A tryptophan in a loop, with a proline just before it, gives this binding site its most recognizable feature. It belongs to ribonuclease VapC, a bacterial protein whose family is best known as the toxin half of toxin-antitoxin pairs. The binder is a nanobody, a single antibody domain that reaches its target mostly through three loops, CDR1, CDR2 and CDR3. All structures and outcomes here are computed predictions; none has been measured in the lab.

The target's sequence: MRALLDVNVLIALHDCEHVHHDRAVEWFDANIEQGWASSPLTQNGCLRVMSQAAYSHPQPLAMLVHMLQSSTAAPWHQLWPDDISILDAAHFRHAHIHSPRQLTDLYLLGLAVQHQGCLVSFDQRMPLSAVHGAEPAHMVIL

The starting nanobody, and so the first reference: QVQLQESGGGLVQAGGSLRLSCAASGSILLGSPYGWYRQAPGKQREFVAISMFLFTVQAGSVKGRFTISRDNAKNTVYLQMNSLEPEDTAVYYCNVFIPSGSYWGQGTQVTVSA

In silico complex, binder last:
């Protein structure tokens, strides 16, 4: 399955001082041949977080853009458009969403299910039942 | 435009070593994915190793045997190939991916005899 990296995994991969950098790189190295994905949402999230002064290792925006341009230029990368909506009951069971903090990850899981891929995340606390068609195989926890 | 030239291929006995070089004649941005693919006769081109912005990645079949390195001042990437096996026999292509597209060298033959 092609793997959509969530915002935090994408950040960890692009910050060599990140506490999870080595875990992200190790997973990426072992799984690169199955392909990986990003979306406009994960790209924007990565850039926004890493360029903030409050981030532990803030970087200039131009350098971060350069890094993402480089890592997404390879043929095993695929851009997945943000072409579903968290509002769509065909994709999501809203009654099973228990916290605002889950919204982005549940959206990304829904996107991954639509693309017959998986979502890669550090966070295990996601209700698969909130996403129609989601199975354990659609979720990779690092 | 970027032009890539591989060198260092040849014939080597199993268990031996080779070092491939790939020099670029144009500007390659720091951090552009720059590395190696190979194609054995009758097989599809397969990934070998690549230098990314912050790290390197090697295909599972070559991990521990092949090491990629990069000299940005010379616009050159190297592939150190140790403990060569007959299954490593292929044409080795270097390649770079930039936002404007991908660029490939002409290839260098590596032949590993038993």
């Amino acid at each position: 399955m092609r793997a959509l990296l969530d915002v935090n995994v994408l950040i960890a991969l692009h910050d060599c001082e990140h506490v999870h950098h080595d875990r992200a790189v190790e997973w990426f190295d072992a799984n690169i041949e199955q392909g990986w994905a990003s979306s406009p949402l994960t790209q924007n999230g990565c850039l926004r977080v890493m360029s903030q002064a409050a981030y532990s290792h803030p970087q200039p925006l131009a350098m971060l853009v350069h890094m993402l341009q480089s890592s997404t230029a390879a043929p095993w990368h695929q851009l997945w458009p943000d072409d579903i909506s968290i509002l769509d009951a065909a994709h999501f069971r809203h009654a099973h969403i228990h916290s605002p903090r889950q919204l982005t990850d549940l959206y990304l899981l829904g996107l991954a299910v639509q693309h017959q891929g998986c979502l890669v995340s550090f966070d295990q606390r996601m209700p698969l039942s909130a996403v129609h068609g989601a199975e354990p195989a659609h979720m990779v926890i690092l | 435009q970027v032009q890539l030239q591989e060198s260092g291929g040849g014939l080597v006995q199993a268990g031996g070593s080779l070092r491939l070089s790939c020099a670029a004649s144009g500007s390659i941005l720091l951090g552009s994915p720059y590395g190696w693919y190979r194609q054995a006769p009758g097989k599809q081109r397969e990934f070998v190793a690549i230098s990314m912005f912050l790290f390197t990645v090697q295909a599972g079949s070559v991990k521990g045997r092949f090491t990629i390195s990069r000299d940005n001042a010379k616009n050159t990437v190297y592939l150190q190939m140790n403990s060569l096996e007959p299954e490593d026999t292929a044409v080795y292509y270097c390649n770079v991916f930039i936002p404007s597209g991908s660029y490939w060298g002409q290839g260098t033959q590596v032949t590993v005899s038993a």

Residues are numbered sequentially along each chain, not by an antibody scheme. The tryptophan is the target's W76. In the starting model, the binder's F47 (framework) and I50 (CDR2) rest against it. The rest of CDR2 spreads over the target's helices: L54 reaches H14, D15, C16, H21 and M67, F55 meets L13, V25 and F28, and V57 lies along F28, D29 and I32. F97 in CDR3 covers the loop at A73, A74 and P75, while CDR1 sits near H66 and S70. Each variant below is compared with the reference, the best design so far, and replaces it only if it is predicted to do better.

Does the double mutation L30S and S32K, in CDR1, strengthen or weaken the complex with the target?

It is predicted to weaken it, so the reference stays. In the reference, L30 makes only slight contact with the target's H66 and S70, and S32 only slight contact with S70. The new serine and lysine aren't placed reliably enough in the model to read their contacts. The lysine's added positive charge may be poorly matched to this spot, but the variant can't separate it from the loss of the greasy L30.

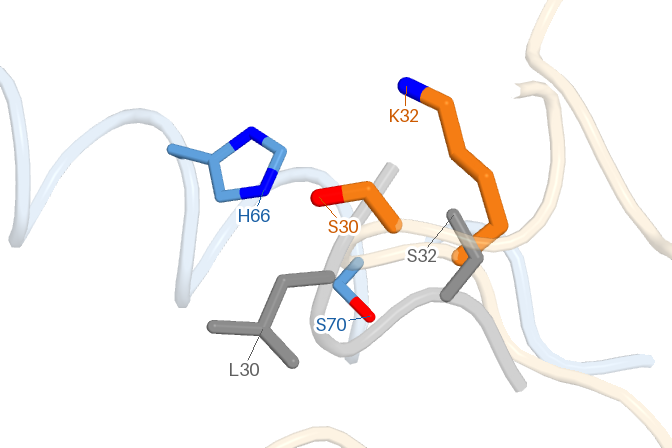
L30S and S32K beside the target's H66 and S70, with the old side chains in gray, the new ones in orange and the target's residues in blue. Here and below, any dashes link polar atoms that lie close in one sampled model; the description keeps to bonds found in a majority of the models.

Does pairing S32H in CDR1 with M52D in CDR2 reduce the binder's affinity for the target?

Yes, predicted affinity seems to decrease, and the reference is kept. S32 has little to lose, with its slight touch on the target's S70, whereas M52 lies against S71. Neither new side chain is positioned with confidence. One plausible reason is that aspartate puts a charge where a greasy methionine had been, though the histidine could share the blame.

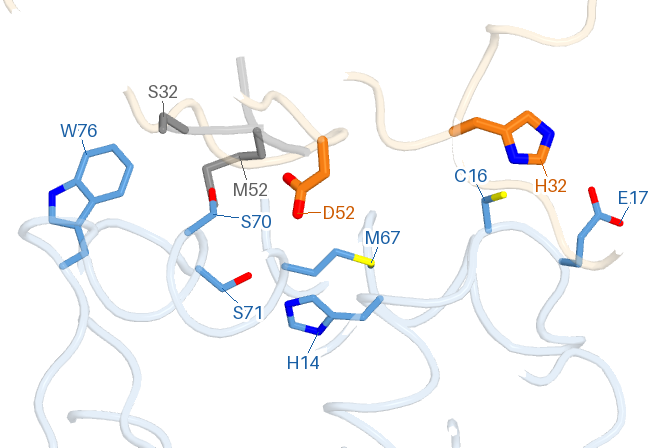
S32H and M52D, with nearby target residues including S70, S71 and W76.

True or false: the M52E variant would outperform the reference in binding the target.

False, it is predicted to underperform, and M52 remains. This mutation stands alone, so the result belongs to position 52. Methionine rests on the target's S71; the glutamate has no dependable placement in the model. Glutamate is about as long as methionine, so the likelier problem is its charge, which costs energy to strip of water and finds no clear partner here.

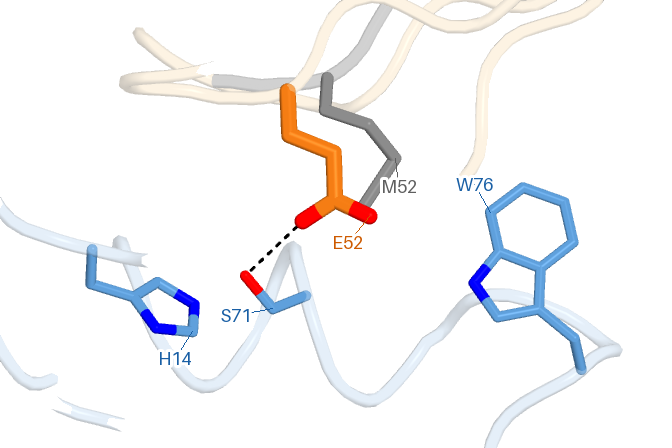
M52E in CDR2, with the target's H14, S71 and W76.

Where does the variant carrying F53I and L54Y, both in CDR2, land relative to the reference?

On par, by prediction, so neither mutation is carried forward. I53 still covers the target's M67, as F53 did. Y54 keeps H14 and C16 but gives up D15, H21 and M67, and the binder's I50 also loses its contact with W76. Those losses would suggest a decline, so the contacts don't explain the tie.

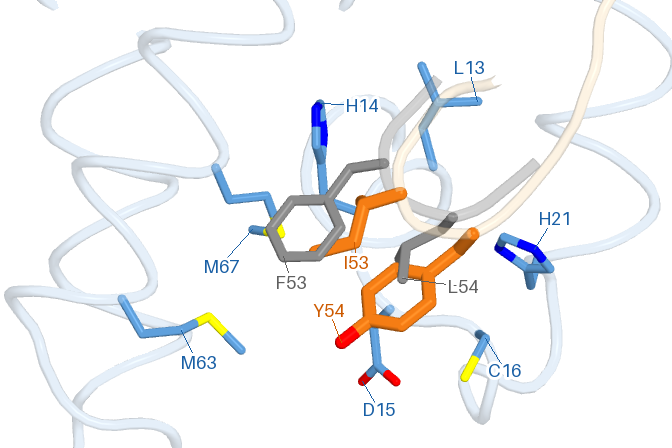
F53I and L54Y, with target residues including H14, C16, H21 and M67.

If we swap in the V57H variant, does the binder hold onto the target any differently?

Yes, it is predicted to hold on far better, and H57 joins the reference. V57, in CDR2, offers only greasy contact with the target's F28, D29 and I32. The histidine side chain hydrogen-bonds to the side chains of D29 and E33 and to the backbone of D29, while also lying against I32 and W76. Two acidic residues probably favor a polar side chain that can carry positive charge. Some contacts elsewhere are lost, including L54 with D15 and M67, but I50 gains P75.

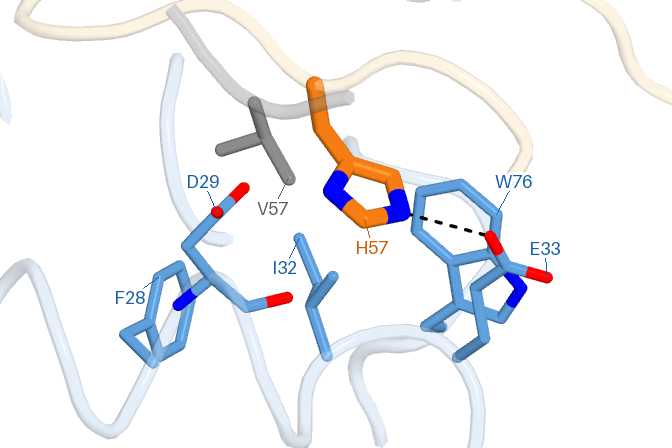
V57H, with the target's F28, D29, I32, E33 and W76.

Predict the consequence of S32G, in CDR1, for target engagement.

Probably no change in engagement, and S32 stays in the reference. The serine makes slight contact with the target's S70, and so does the glycine. Removing such a small side chain presumably costs little because it was contributing little. The binder's L54 regains contact with M67, without a predicted benefit overall.

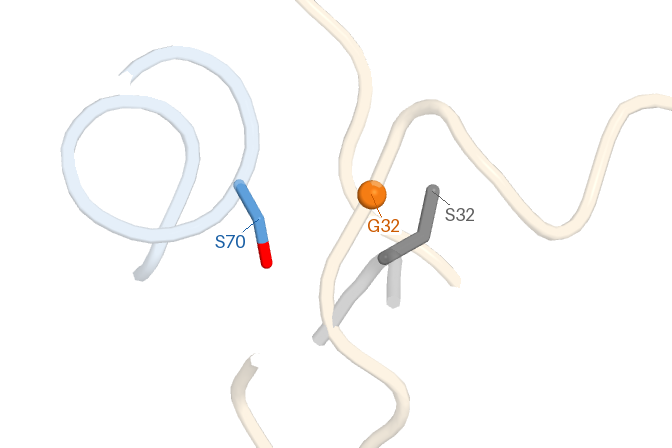
S32G, with the target's S70.

Does combining F53G in CDR2 with F97S in CDR3 strengthen or weaken the complex?

The prediction is that it weakens it, and both phenylalanines are kept. F53 covers the target's M67, and the glycine makes no lasting contact in its place. F97 lies over A73 and P75, of which S97 keeps only A73. Losing two large greasy surfaces is a reasonable explanation, but how much each one matters is not resolved.

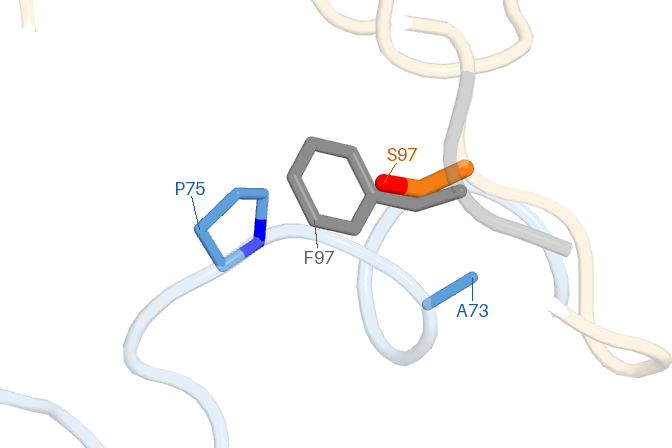
F97S, from the variant that also carries F53G, with the target's A73 and P75.

Does L54D, in CDR2, reduce the binder's affinity for the target?

No, predicted affinity seems steady, so the reference is unchanged. L54 rests on the target's H14; D54 instead hydrogen-bonds to H21. An acid near histidines may make up for the greasy contact it gives away. Nearby, M52 gains F28 and F53 gains S71.

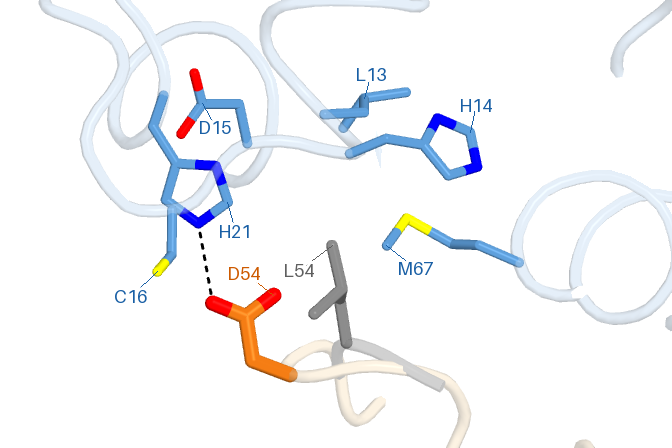
L54D, with target residues including H14, C16, H21 and M67.

True or false: the L29A variant would outperform the reference in binding the target.

False, the two are predicted to tie, and L29 stays. In this reference, the CDR1 leucine makes only slight contact with the target's Q69. The shorter alanine makes no steady contact at all. With so little there to begin with, trimming the side chain plausibly costs next to nothing.

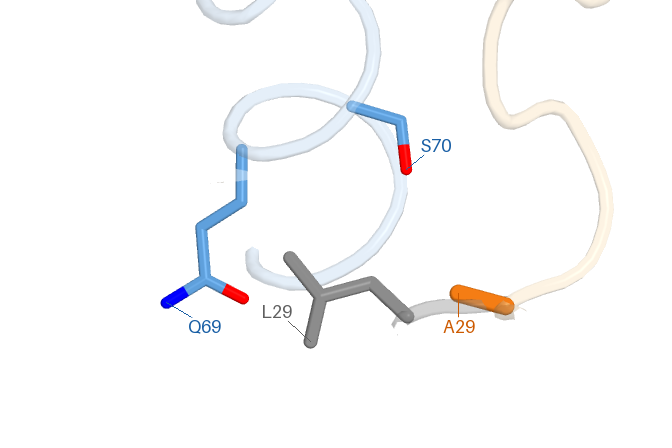
L29A, with the target's Q69 and S70.

Where does the variant combining P33F in CDR1 with I98Y in CDR3 land relative to the reference?

Far below it, according to the prediction, so both mutations are dropped. P33 touches the target's S70, A73 and A74. F33 moves to S70 and S71, and its backbone hydrogen-bonds to S70. Y98 lies against H66, where I98 had only slightly touched A73. Even with these gains, the binder's F53 loses M67, L54 loses H14 and H57 loses E33. Two bulkier rings may crowd the site and disturb its neighbors, but the pair doesn't show which one matters more.

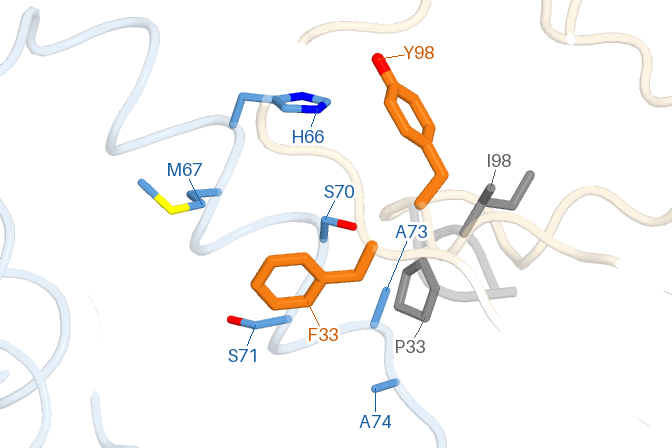
P33F and I98Y, with target residues including H66, S70, S71, A73 and A74.

If we swap in the variant with L54F and F55M, neighbors in CDR2, does the binder hold onto the target any differently?

Yes, it is predicted to hold on better, and both mutations enter the reference. L54 touches the target's H14, while F54 settles on C16 and H21. F55 meets only F28, while M55 reaches V25, F28 and D29. M52 also gains F28 and S71. The price includes the salt bridge between the binder's K63 and the target's D29. A flexible methionine may suit the mixed surface at 55, but credit has to be shared between the two mutations.

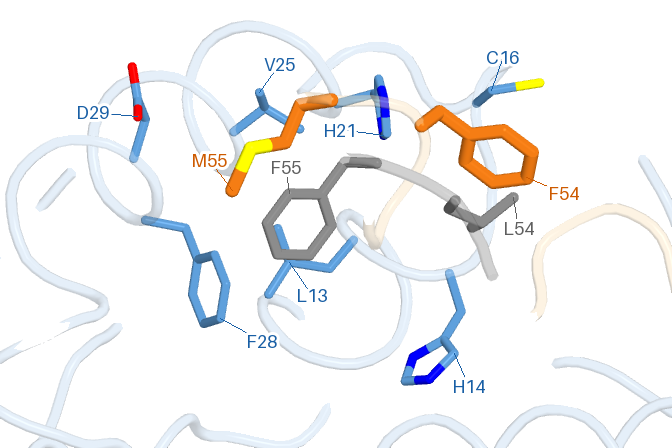
L54F and F55M, with target residues including C16, H21, V25, F28 and D29.

Predict the consequence of S32D, in CDR1, for target engagement.

Probably stronger engagement, so D32 becomes part of the reference. The serine only slightly touches the target's H66 and S70. The aspartate hydrogen-bonds to both. An acidic side chain is a natural partner for a histidine and a serine, which is the likely reason for the gain.

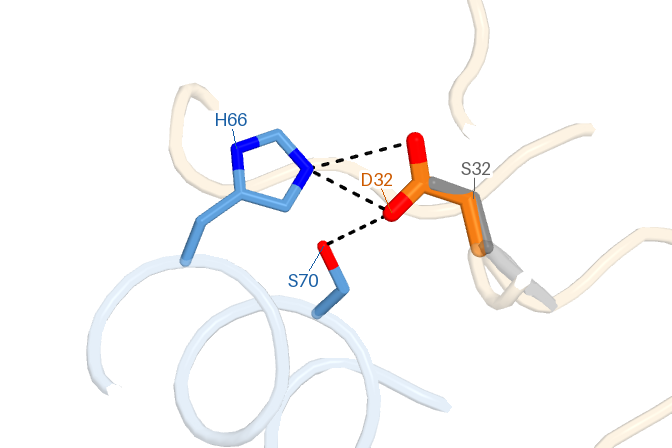
S32D, with the target's H66 and S70.

Does joining M52L in CDR2 to I98V in CDR3 strengthen or weaken the complex with the target?

It is predicted to do neither, and the reference stands. L52 keeps the target's F28, S71 and A74 but loses I32. V98 touches S70 slightly, where I98 had slight contact with both S70 and A73. Both mutations swap one greasy side chain for another, which probably explains why so little changes.

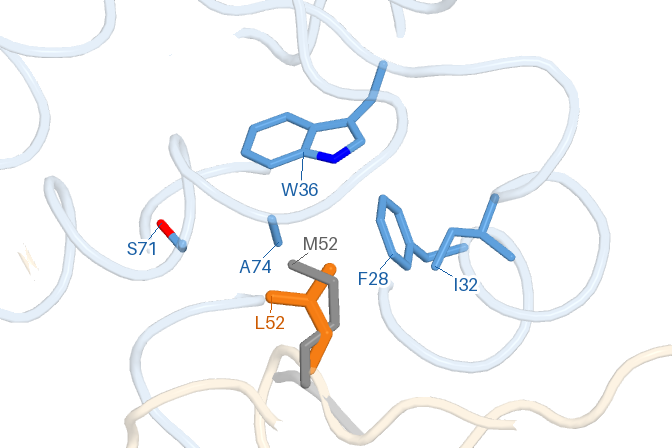
M52L, from the variant that also carries I98V, with target residues including F28, I32, S71 and A74.

Does P99W, in CDR3, reduce the binder's affinity for the target?

Yes, predicted affinity seems to decrease, and P99 is retained. The proline contacts the target's H66 and Q69; the tryptophan keeps only Q69. Its much larger side chain may simply fit poorly here, since the extra surface brings no extra contact.

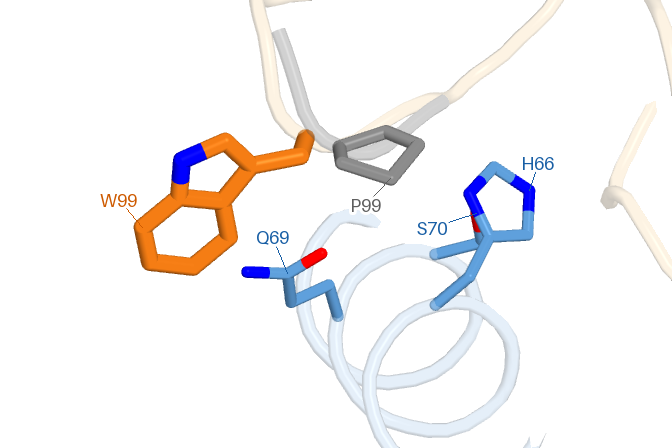
P99W, with the target's H66, Q69 and S70.

True or false: the F53R variant, changed in CDR2, would outperform the reference in binding the target.

False, it is predicted to underperform, so F53 stays. In this reference, F53 touches the target's L13, H14, F28, W36 and S71. R53 leaves them all for M67 and a hydrogen bond to H66. D32 then loses its own bond to H66, and F54 shifts toward L13, H14 and F28. A charged side chain is probably a poor substitute for an aromatic ring among these largely greasy residues.

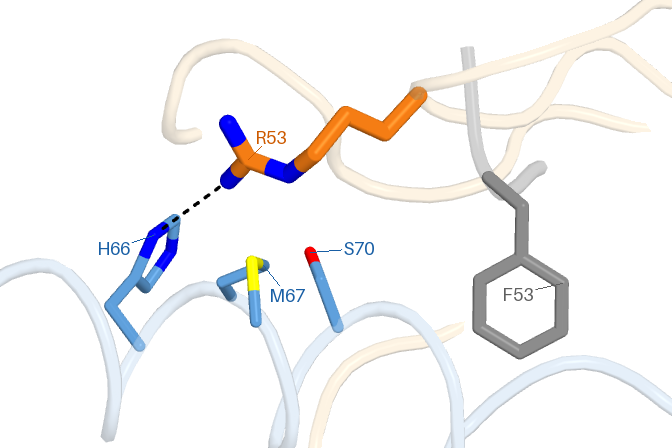
F53R, with the target's H66, M67 and S70.

Where does the F97Y variant, changed in CDR3, land relative to the reference?

On par, the prediction says, and F97 is kept. Both side chains cover the target's A73, A74 and P75. Tyrosine is phenylalanine with an added hydroxyl, and that group seems to find no new partner, which fits the tie.

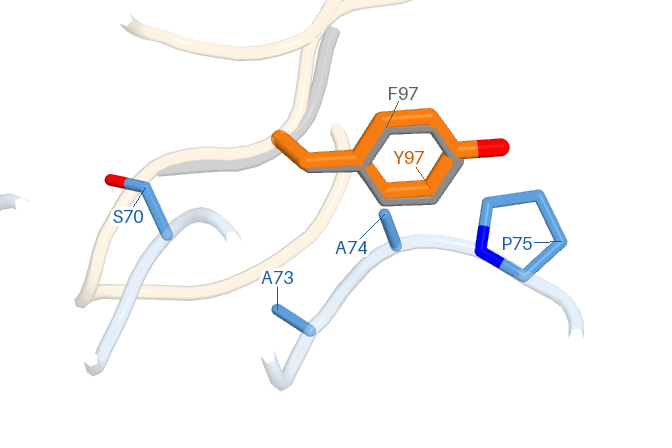
F97Y, with the target's S70, A73, A74 and P75.

If we swap in the variant with I50F in CDR2 and F97L in CDR3, does the binder hold onto the target any differently?

Yes, it is predicted to lose hold, and by a large margin, so the reference is unchanged. The altered positions look healthy: F50 keeps the target's P75 and W76 and adds I32, while L97 keeps A73, A74 and P75. The damage shows up elsewhere, as D32 loses its bond to H66 and F53 trades L13 and H14 for M67. The larger ring at 50 may push its neighbors out of place, but F97L can't be ruled out as a contributor.

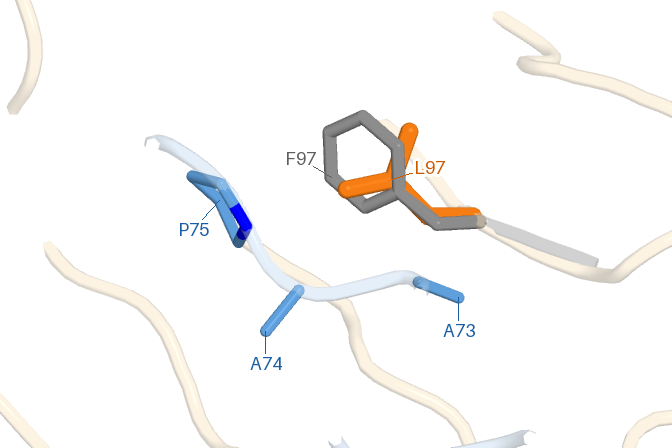
F97L, from the variant that also carries I50F, with the target's A73, A74 and P75.

The best design overall is therefore the reference that came out of S32D. It carries V57H, L54F, F55M and S32D, and is predicted to be far better than the starting nanobody.

The final sequence: QVQLQESGGGLVQAGGSLRLSCAASGSILLGDPYGWYRQAPGKQREFVAISMFFMTHQAGSVKGRFTISRDNAKNTVYLQMNSLEPEDTAVYYCNVFIPSGSYWGQGTQVTVSA

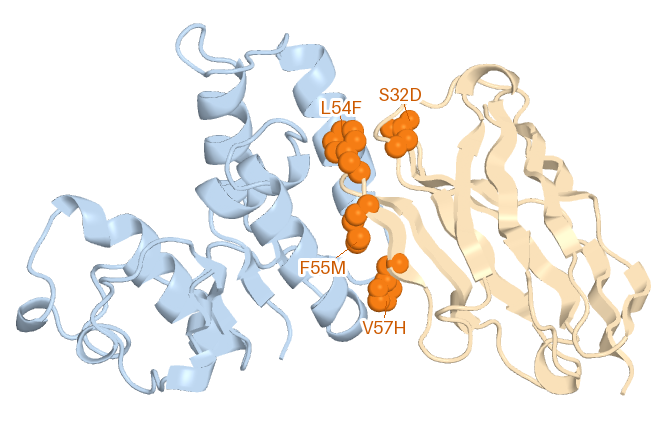
The whole final complex, with the target in pale blue, the binder in pale orange and the side chains that differ from the start shown as orange spheres.

What does this target want from a binder? The predictions favor a greasy CDR2 with polar groups placed where the target can answer them. Position 57 gives the clearest lesson: histidine suits the acidic pair D29 and E33 far better than valine does. At 32, aspartate pairs well with H66 and S70. Glycine there is neutral, while lysine and histidine appear only in weaker double variants, so the case against them is less certain.

Position 52 should stay greasy. Glutamate alone is predicted to hurt, and leucine looks acceptable. Position 53 favors phenylalanine over arginine, and isoleucine may be tolerated. F54 and M55 work as a pair, though their separate shares are unknown; 54 itself seems forgiving, since aspartate tied with leucine in an earlier reference.

Around W76 and the loop before it, keep I50 and an aromatic at 97, where phenylalanine and tyrosine look equivalent. Be wary of extra bulk: tryptophan at 99 is predicted to hurt on its own, and larger rings at 33, 50 and 98 appear only in double variants that fall far behind. Above all, the predictions advise against putting a charge where the target offers mainly greasy surface, and against judging a mutation by its own contacts alone, because the losses often appear at its neighbors.